# Mutating a minibinder against a bacterial VOC family protein

The target is a bacterial VOC family protein.

Target sequence: MHRSRLCAIVIDVNDLDEGARFWASALGTTVSSTEPPYAWLKGGAGDLMVGVQLVPEPKTAKSRVHLDFESDDIEAEVTRLEQLGARRQQFSDHWWVMEDPFDNEFCVVARDAAEMSGTAATWEA

Starting binder sequence: NARLRRYIRQARRYYIYQLRKMIYYARKILRAIKNGEPPSAFTIAQFYKSRRFFLWTLAIYLQYKSRLRRSSRRSSRRSSRRSRRSRRSSRRR

This is the structural model for those sequences.
Amino acid sequence: MHRSRLCAIVIDVNDLDEGARFWASALGTTVSSTEPPYAWLKGGAGDLMVGVQLVPEPKTAKSRVHLDFESDDIEAEVTRLEQLGARRQQFSDHWWVMEDPFDNEFCVVARDAAEMSGTAATWEA
Amino acid sequence: NARLRRYIRQARRYYIYQLRKMIYYARKILRAIKNGEPPSAFTIAQFYKSRRFFLWTLAIYLQYKSRLRRSSRRSSRRSSRRSRRSRRSSRRR
Repeated sequence: MHRSRLCAIVIDVNDLDEGARFWASALGTTVSSTEPPYAWLKGGAGDLMVGVQLVPEPKTAKSRVHLDFESDDIEAEVTRLEQLGARRQQFSDHWWVMEDPFDNEFCVVARDAAEMSGTAATWEA
Repeated sequence: NARLRRYIRQARRYYIYQLRKMIYYARKILRAIKNGEPPSAFTIAQFYKSRRFFLWTLAIYLQYKSRLRRSSRRSSRRSSRRSRRSRRSSRRR
């Protein structure tokens, strides 16, 4: 008999400090620890830890797993993320495909405010 | 290649950080042995962890440096070829 669980999301980056700052700011939190090649974010995502890992290779292919964020104003959210260093890639109906500074894709999906979790971050304009 | 130069500077800071940790724990191990005592399991684990992270971050630093050397050689060679092409206009950016 043994036990296991999914415990973390780790995002590969080419600069540890830049990657940690981008994802901490995007998620509304701070860097909790840095021990290269790893950095970890305070609070995680629910029960999951969230961190970044320094890797040398550039991203050369589309991600096969990506993170989704929901927002009641996707243009405001995408603008915020661009100011942090993200880039718009493609708009598709109800979401933007974005890239972090290291070309990792993630999505910002439109969602009515009444349907979002109470744990959603609130951003001032 | 300003982005690559930044990556090199940061990777250097990272492997130096882990190198310093590795040396710290190596010195603790050696002091315990000098005193006729076994080093603690925690100290041994920290030494090997910092050694692994040092080797990892050093490898990244070296890969980035290798990319910069290749990029600099290509840029220099293109600049030389452009200088030697007598009919090419120099007004491009």

All structures and outcomes here are computed predictions, and none has been checked by experiment.

## Round 1

What does K21→Y, in the binder's first helix, do to the starting design, our first incumbent?

Result: Predicted binding is essentially unchanged. Lysine forms a salt bridge with target E35, whereas tyrosine finds no lasting partner. That bridge seems dispensable, perhaps because binder K49 also pairs with E35. The incumbent stays.

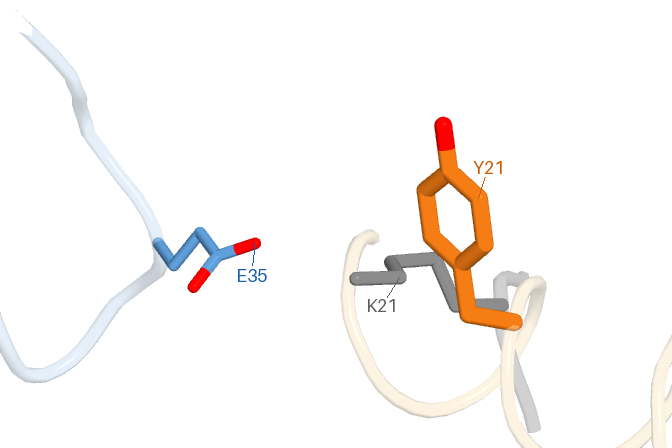
K21→Y beside target E35, with the old side chain gray, the new one orange and target residues blue, as in every close-up. Throughout, dashed lines are the polar contacts of just the one model drawn; only those that persist from model to model count as bonds in the text.

## Round 2

How does Q63→L, in the second helix, compare?

Result: The variant is a poorer predicted binder and is dropped. Leucine rests against target P56 just as glutamine does. Elsewhere, however, binder R3 loses its hydrogen bond to the backbone of target P101, and binder Q10 loses contact with target D15. A more hydrophobic side chain beside a proline is evidently no automatic gain.

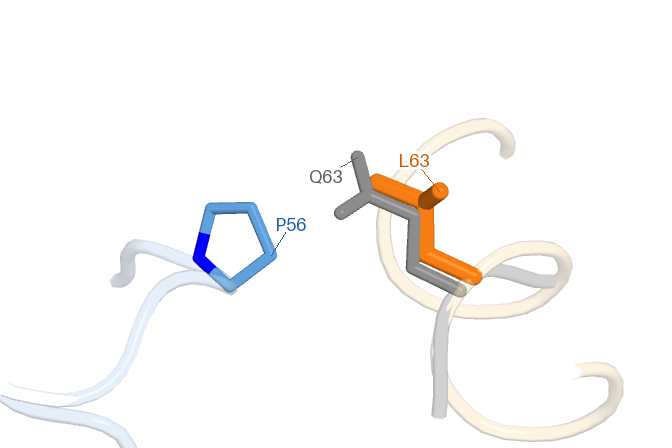
Q63→L beside target P56.

## Round 3

What happens with Y64→F, which removes a hydroxyl from the second helix?

Result: The modelled interface improves, and this variant becomes the incumbent. Tyrosine hydrogen-bonds to the backbone of target N14 and V55 and touches P56. Phenylalanine gives up those bonds and nestles against target N14, L54 and P56, suggesting that this patch suits a plain nonpolar ring.

Binder R67 also gains contact with target P58, while binder R3 loses its bond to target P101 and binder F53 leaves target P36. The R3 bond thus disappears in both a setback and a gain, so it probably decides little.

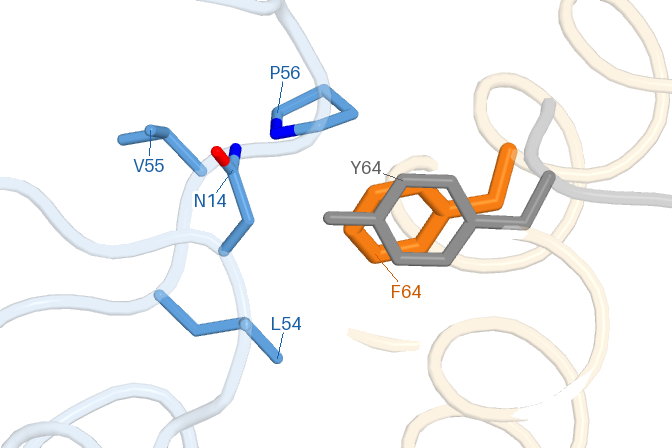
Y64→F among target N14, L54, V55 and P56.

## Round 4

How does the first helix respond to Y7→R?

Result: This mutation is predicted to weaken binding, so Y7 stays. Tyrosine lies against target N14 and D15; arginine retains only N14, although its charge might have suited the aspartate. The binder repositions, with its F64 leaving target N14 and L54 and its R67 leaving target P58. The ring at position 7 may help seat both helices.

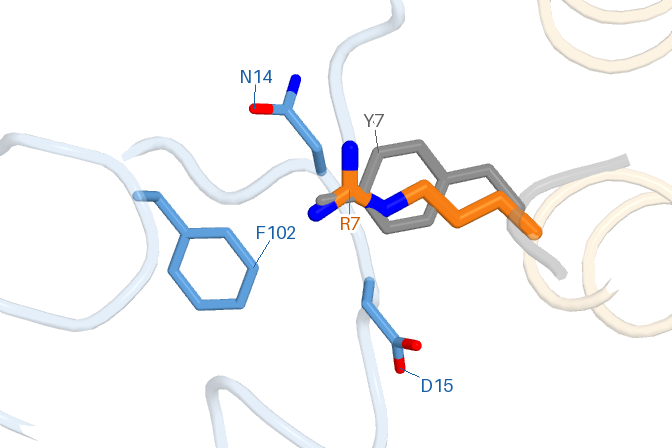
Y7→R near target N14, D15 and F102.

## Round 5

What comes of combining L19→R in the first helix with A59→Y and R67→Q in the second?

Result: The trio ranks higher, and all three mutations enter the incumbent. Position 19 has no consistent target partner before or after. Y59 grazes target P56, which alanine does not steadily reach. Q67 preserves arginine's hydrogen bond to the P56 backbone but gives up target P58. Meanwhile, binder W56 loses contact with target Y38, and binder F64 with target L54. These contacts do not explain the gain, and no single mutation can take the credit.

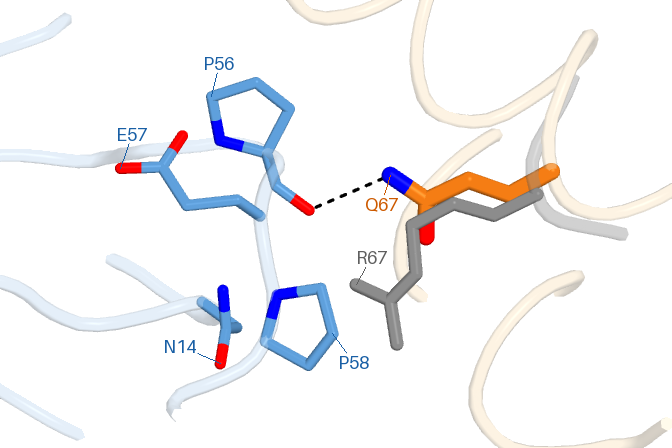
R67→Q near target N14, P56, E57 and P58.

## Round 6

Where do R6→M and K21→I in the first helix, together with R92→G in the tail, leave the design?

Result: The modelled interface deteriorates sharply, and the set is discarded. The variant cannot be placed reliably, so its contacts are unknown. In the incumbent, R6 forms salt bridges with target D15 and E18, K21 pairs with target E35, and R92 has no regular partner. Since K21 proved replaceable in round 1, losing R6 is a reasonable suspect, though the mutations are not separated here.

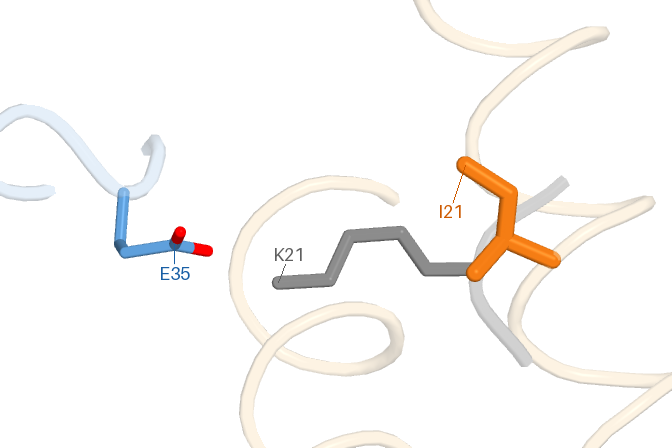
K21→I beside target E35, with the variant overlaid on the earlier design's pose.

## Round 7

What does Q63→L do in the present incumbent, which carries the mutations from rounds 3 and 5?

Result: It ranks far lower, and Q63 is retained. Leucine again keeps glutamine's contact with target P56, but the binder as a whole settles differently. The local contact does not account for so large a penalty.

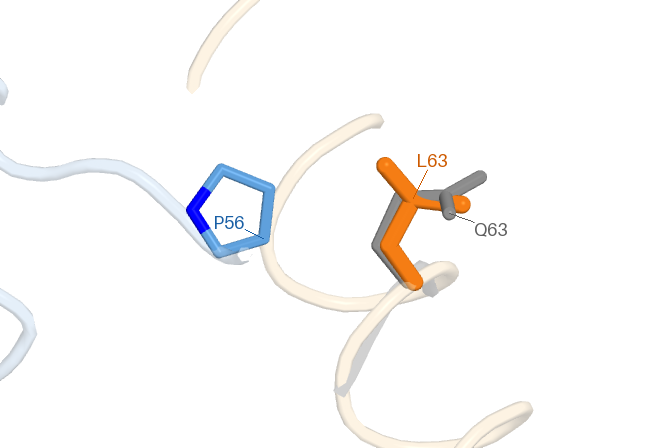
Q63→L next to target P56.

## Round 8

And what of Q63→N, a shorter amide at the same position?

Result: The variant ranks level with the incumbent, which stays. Asparagine touches target P56 as glutamine does. It is close to leucine in size, so the contrast with round 7 suggests that polarity matters more here than length.

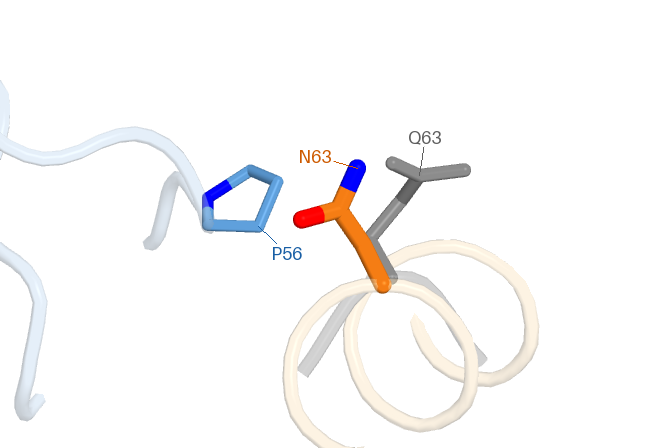
Q63→N beside target P56.

## Round 9

How does the second helix take F53→I along with R87→Y and S90→N near its far end?

Result: The combination is a much poorer predicted binder and is set aside. Phenylalanine spreads across target E35, P37 and Y38, while isoleucine only brushes P36 and P37. Binder T57 also loses target P36, although binder Q10 gains a hydrogen bond to the backbone of target L16. Positions 87 and 90 hold no lasting target contact in either design. Loss of the broad ring is therefore the likeliest cause, though it is not tested alone.

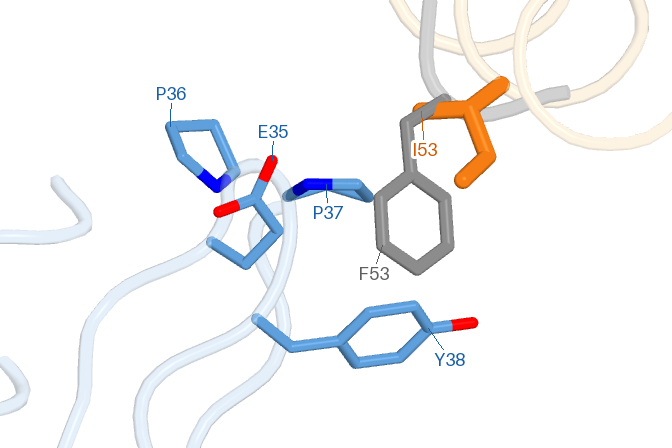
F53→I against target E35, P36, P37 and Y38.

## Round 10

What follows from R91→L, at the end of the second helix?

Result: Predicted binding neither strengthens nor weakens appreciably, and the incumbent stands. The binder's placement changes, but neither arginine nor leucine engages the target consistently. The charge here appears to contribute little.

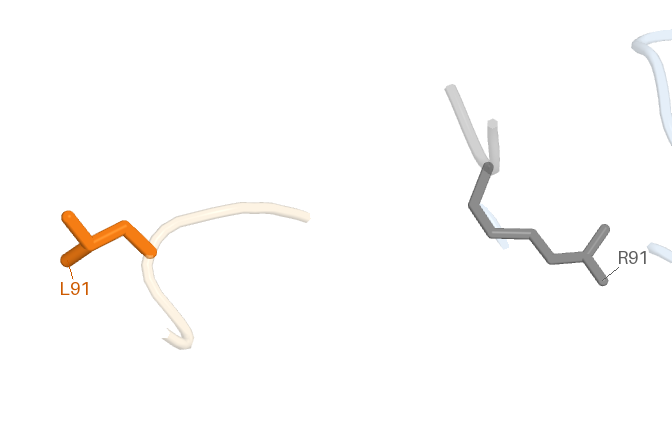
R91→L, with the old binder overlaid on the new pose and no target residue near enough to draw.

## Round 11

What is the effect of R6→H in the first helix with I60→L and Q67→V in the second?

Result: The set is expected to hurt badly and is not kept. No dependable bound arrangement emerges. In the incumbent, R6 pairs with target D15 and E18, I60 sits against target L54 and P56, and Q67 hydrogen-bonds to the P56 backbone. Histidine is mostly uncharged, leucine branches differently from isoleucine, and valine's side chain cannot hydrogen-bond. Any of these differences could contribute.

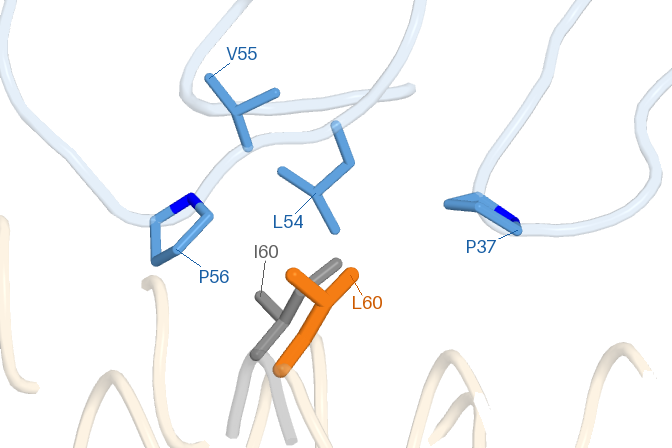
I60→L near target P37, L54, V55 and P56.

## Round 12

How does R91→P fare at the end of the second helix?

Result: The ranking hardly moves, so R91 remains. As with leucine, the binder sits differently, and position 91 has no stable target partner before or after. Proline disrupts helices, but so near the terminus there is presumably little to disrupt.

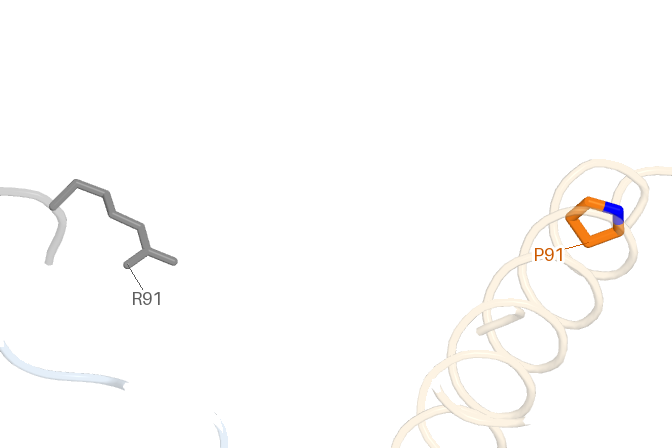
R91→P, with the old binder superposed on the new pose and no target residue within drawing range.

## Round 13

What about R93→K, at the binder's last residue?

Result: The mutation is expected neither to help nor to hurt, and it is not adopted. It preserves the positive charge in a tail where neither side chain holds on to the target.

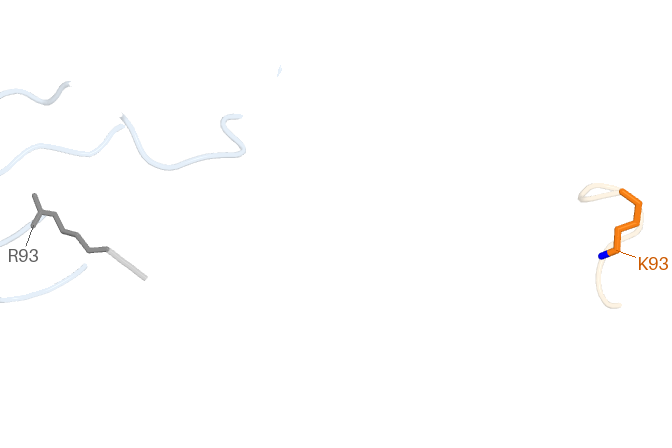
R93→K, with the old binder laid over the new pose and no target residue close enough to show.

## Round 14

What does R6→P do to the design from its place early in the first helix?

Result: Binding is predicted to weaken, and R6 is kept. Arginine's salt bridges to target D15 and E18 vanish, and proline offers no replacement. The binder moves, its R3 picking up target E18 and its Q10 bonding to the backbone of target L16, which may partly compensate. This lone mutation supports a role for R6, although proline could also distort the helix.

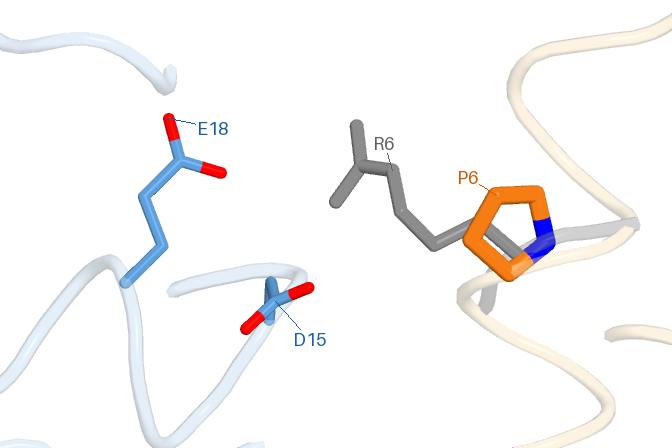
R6→P near target D15 and E18.

## Round 15

How does S90→A, late in the second helix, compare with the incumbent?

Result: It is an equally good predicted binder, and the incumbent continues. Neither serine nor alanine makes sustained contact with the target. Alanine generally favors helices, but that brings no visible benefit here.

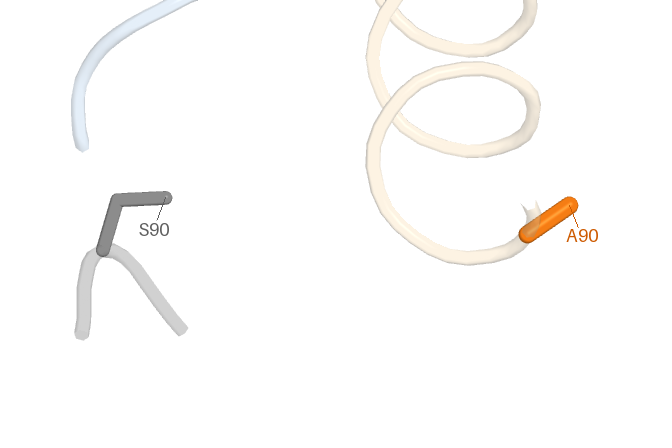
S90→A, with the old binder overlaid on the new pose and no target residue nearby to draw.

## Round 16

What happens when Q63→E puts a negative charge in the second helix?

Result: The modelled interface holds steady, and Q63 stays. Glutamate maintains the contact with target P56. Glutamine, asparagine and glutamate all perform alike while leucine falls behind, so this position seems to prefer a polar side chain, charged or not.

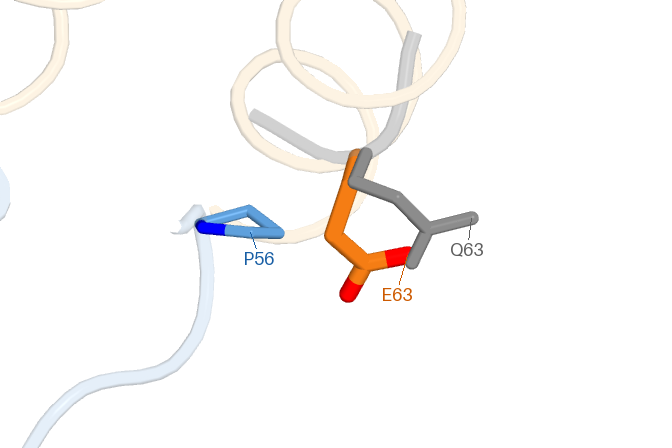
Q63→E beside target P56.

## Round 17

How do R3→H, R6→E and Q10→D act together in the first helix?

Result: They are predicted to weaken binding severely, and none is carried forward. The variant's position on the target is too uncertain to read. In the incumbent, R3 skims target P101, R6 pairs with target D15 and E18, and Q10 hydrogen-bonds to D15. Placing acidic side chains opposite that acidic patch plausibly turns attraction into repulsion, though each mutation's share is unknown.

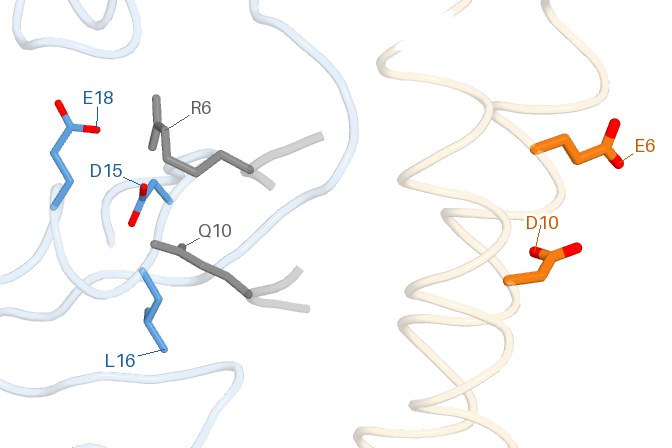
R6→E and Q10→D near target D15, L16 and E18, with the variant overlaid on the earlier design's pose.

## Round 18

What do R3→P in the first helix, Q67→Y in the second and R92→Q in the tail produce?

Result: The variant ranks lower, leaving the incumbent in place. Proline loses R3's faint touch on target P101, and position 92 remains unengaged. Tyrosine lies against target P56 and P58 but lacks glutamine's hydrogen bond to the P56 backbone. That exchange may be unfavorable, although the accompanying mutations prevent a firm assignment.

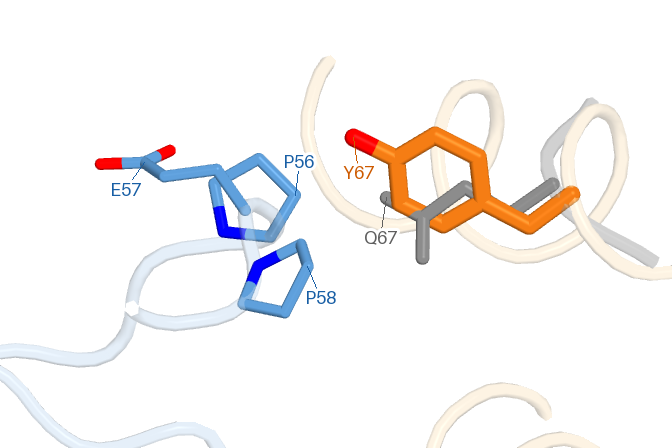
Q67→Y near target P56, E57 and P58.

## Round 19

What does W56→Q, replacing a bulky ring in the second helix, do?

Result: The mutation is predicted to strengthen binding, and the variant becomes the incumbent. Tryptophan leans on target P37. Glutamine preserves that contact and adds a hydrogen bond to target Y38. The gain probably comes from a flexible amide that can meet the tyrosine while still covering the proline.

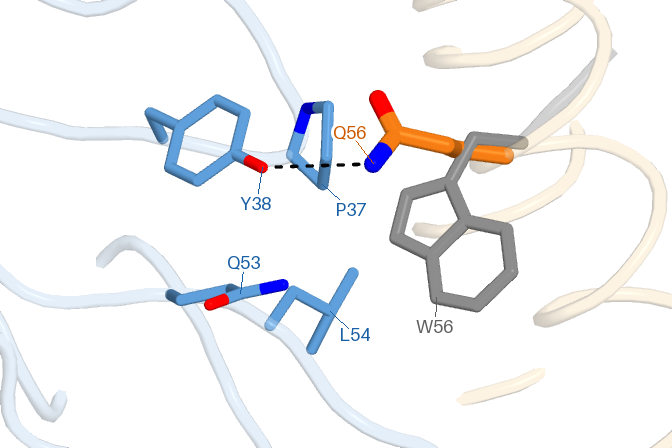
W56→Q among target P37, Y38, Q53 and L54.

## What the predictions favor

The best design overall is the round 19 variant, carrying L19→R, W56→Q, A59→Y, Y64→F and R67→Q. It is a far better predicted binder than the starting design, and its interface is modelled with confidence.

Final binder sequence: NARLRRYIRQARRYYIYQRRKMIYYARKILRAIKNGEPPSAFTIAQFYKSRRFFLQTLYIYLQFKSQLRRSSRRSSRRSSRRSRRSRRSSRRR

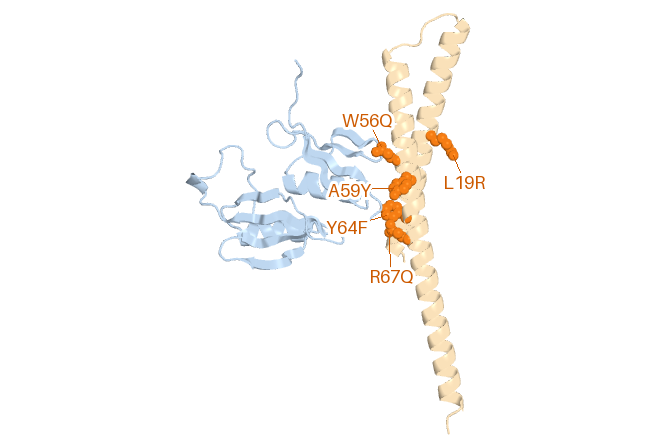
The final complex, with the target pale blue, the binder pale orange and side chains that differ from the start as orange spheres.

Near target N14 and D15, the predictions favor a positive side chain at binder position 6, an aromatic ring at 7 and a neutral hydrogen-bonding residue at 10, the last on indirect evidence.

Around target E35 to Y38, they favor an amide at binder position 56 and probably a broad ring at 53. Binder Y14, Y17, Q18 and T57 also meet target P36, but their alternatives are untested. Binder K21 and K49 both pair with target E35, and K21 tolerates tyrosine.

Along target L54 to P56, binder I60 supplies nonpolar contact, and phenylalanine is preferred to tyrosine at 64. Position 63 is best kept polar, and 67 probably benefits from a side chain that can donate a hydrogen bond to the target backbone.

The predictions argue against proline at binder position 6, arginine at 7 and leucine at 63, and more tentatively against acids at 6 and 10 or isoleucine at 53. Single mutations at the binder's far end, at positions 90, 91 and 93, offer no expected gain.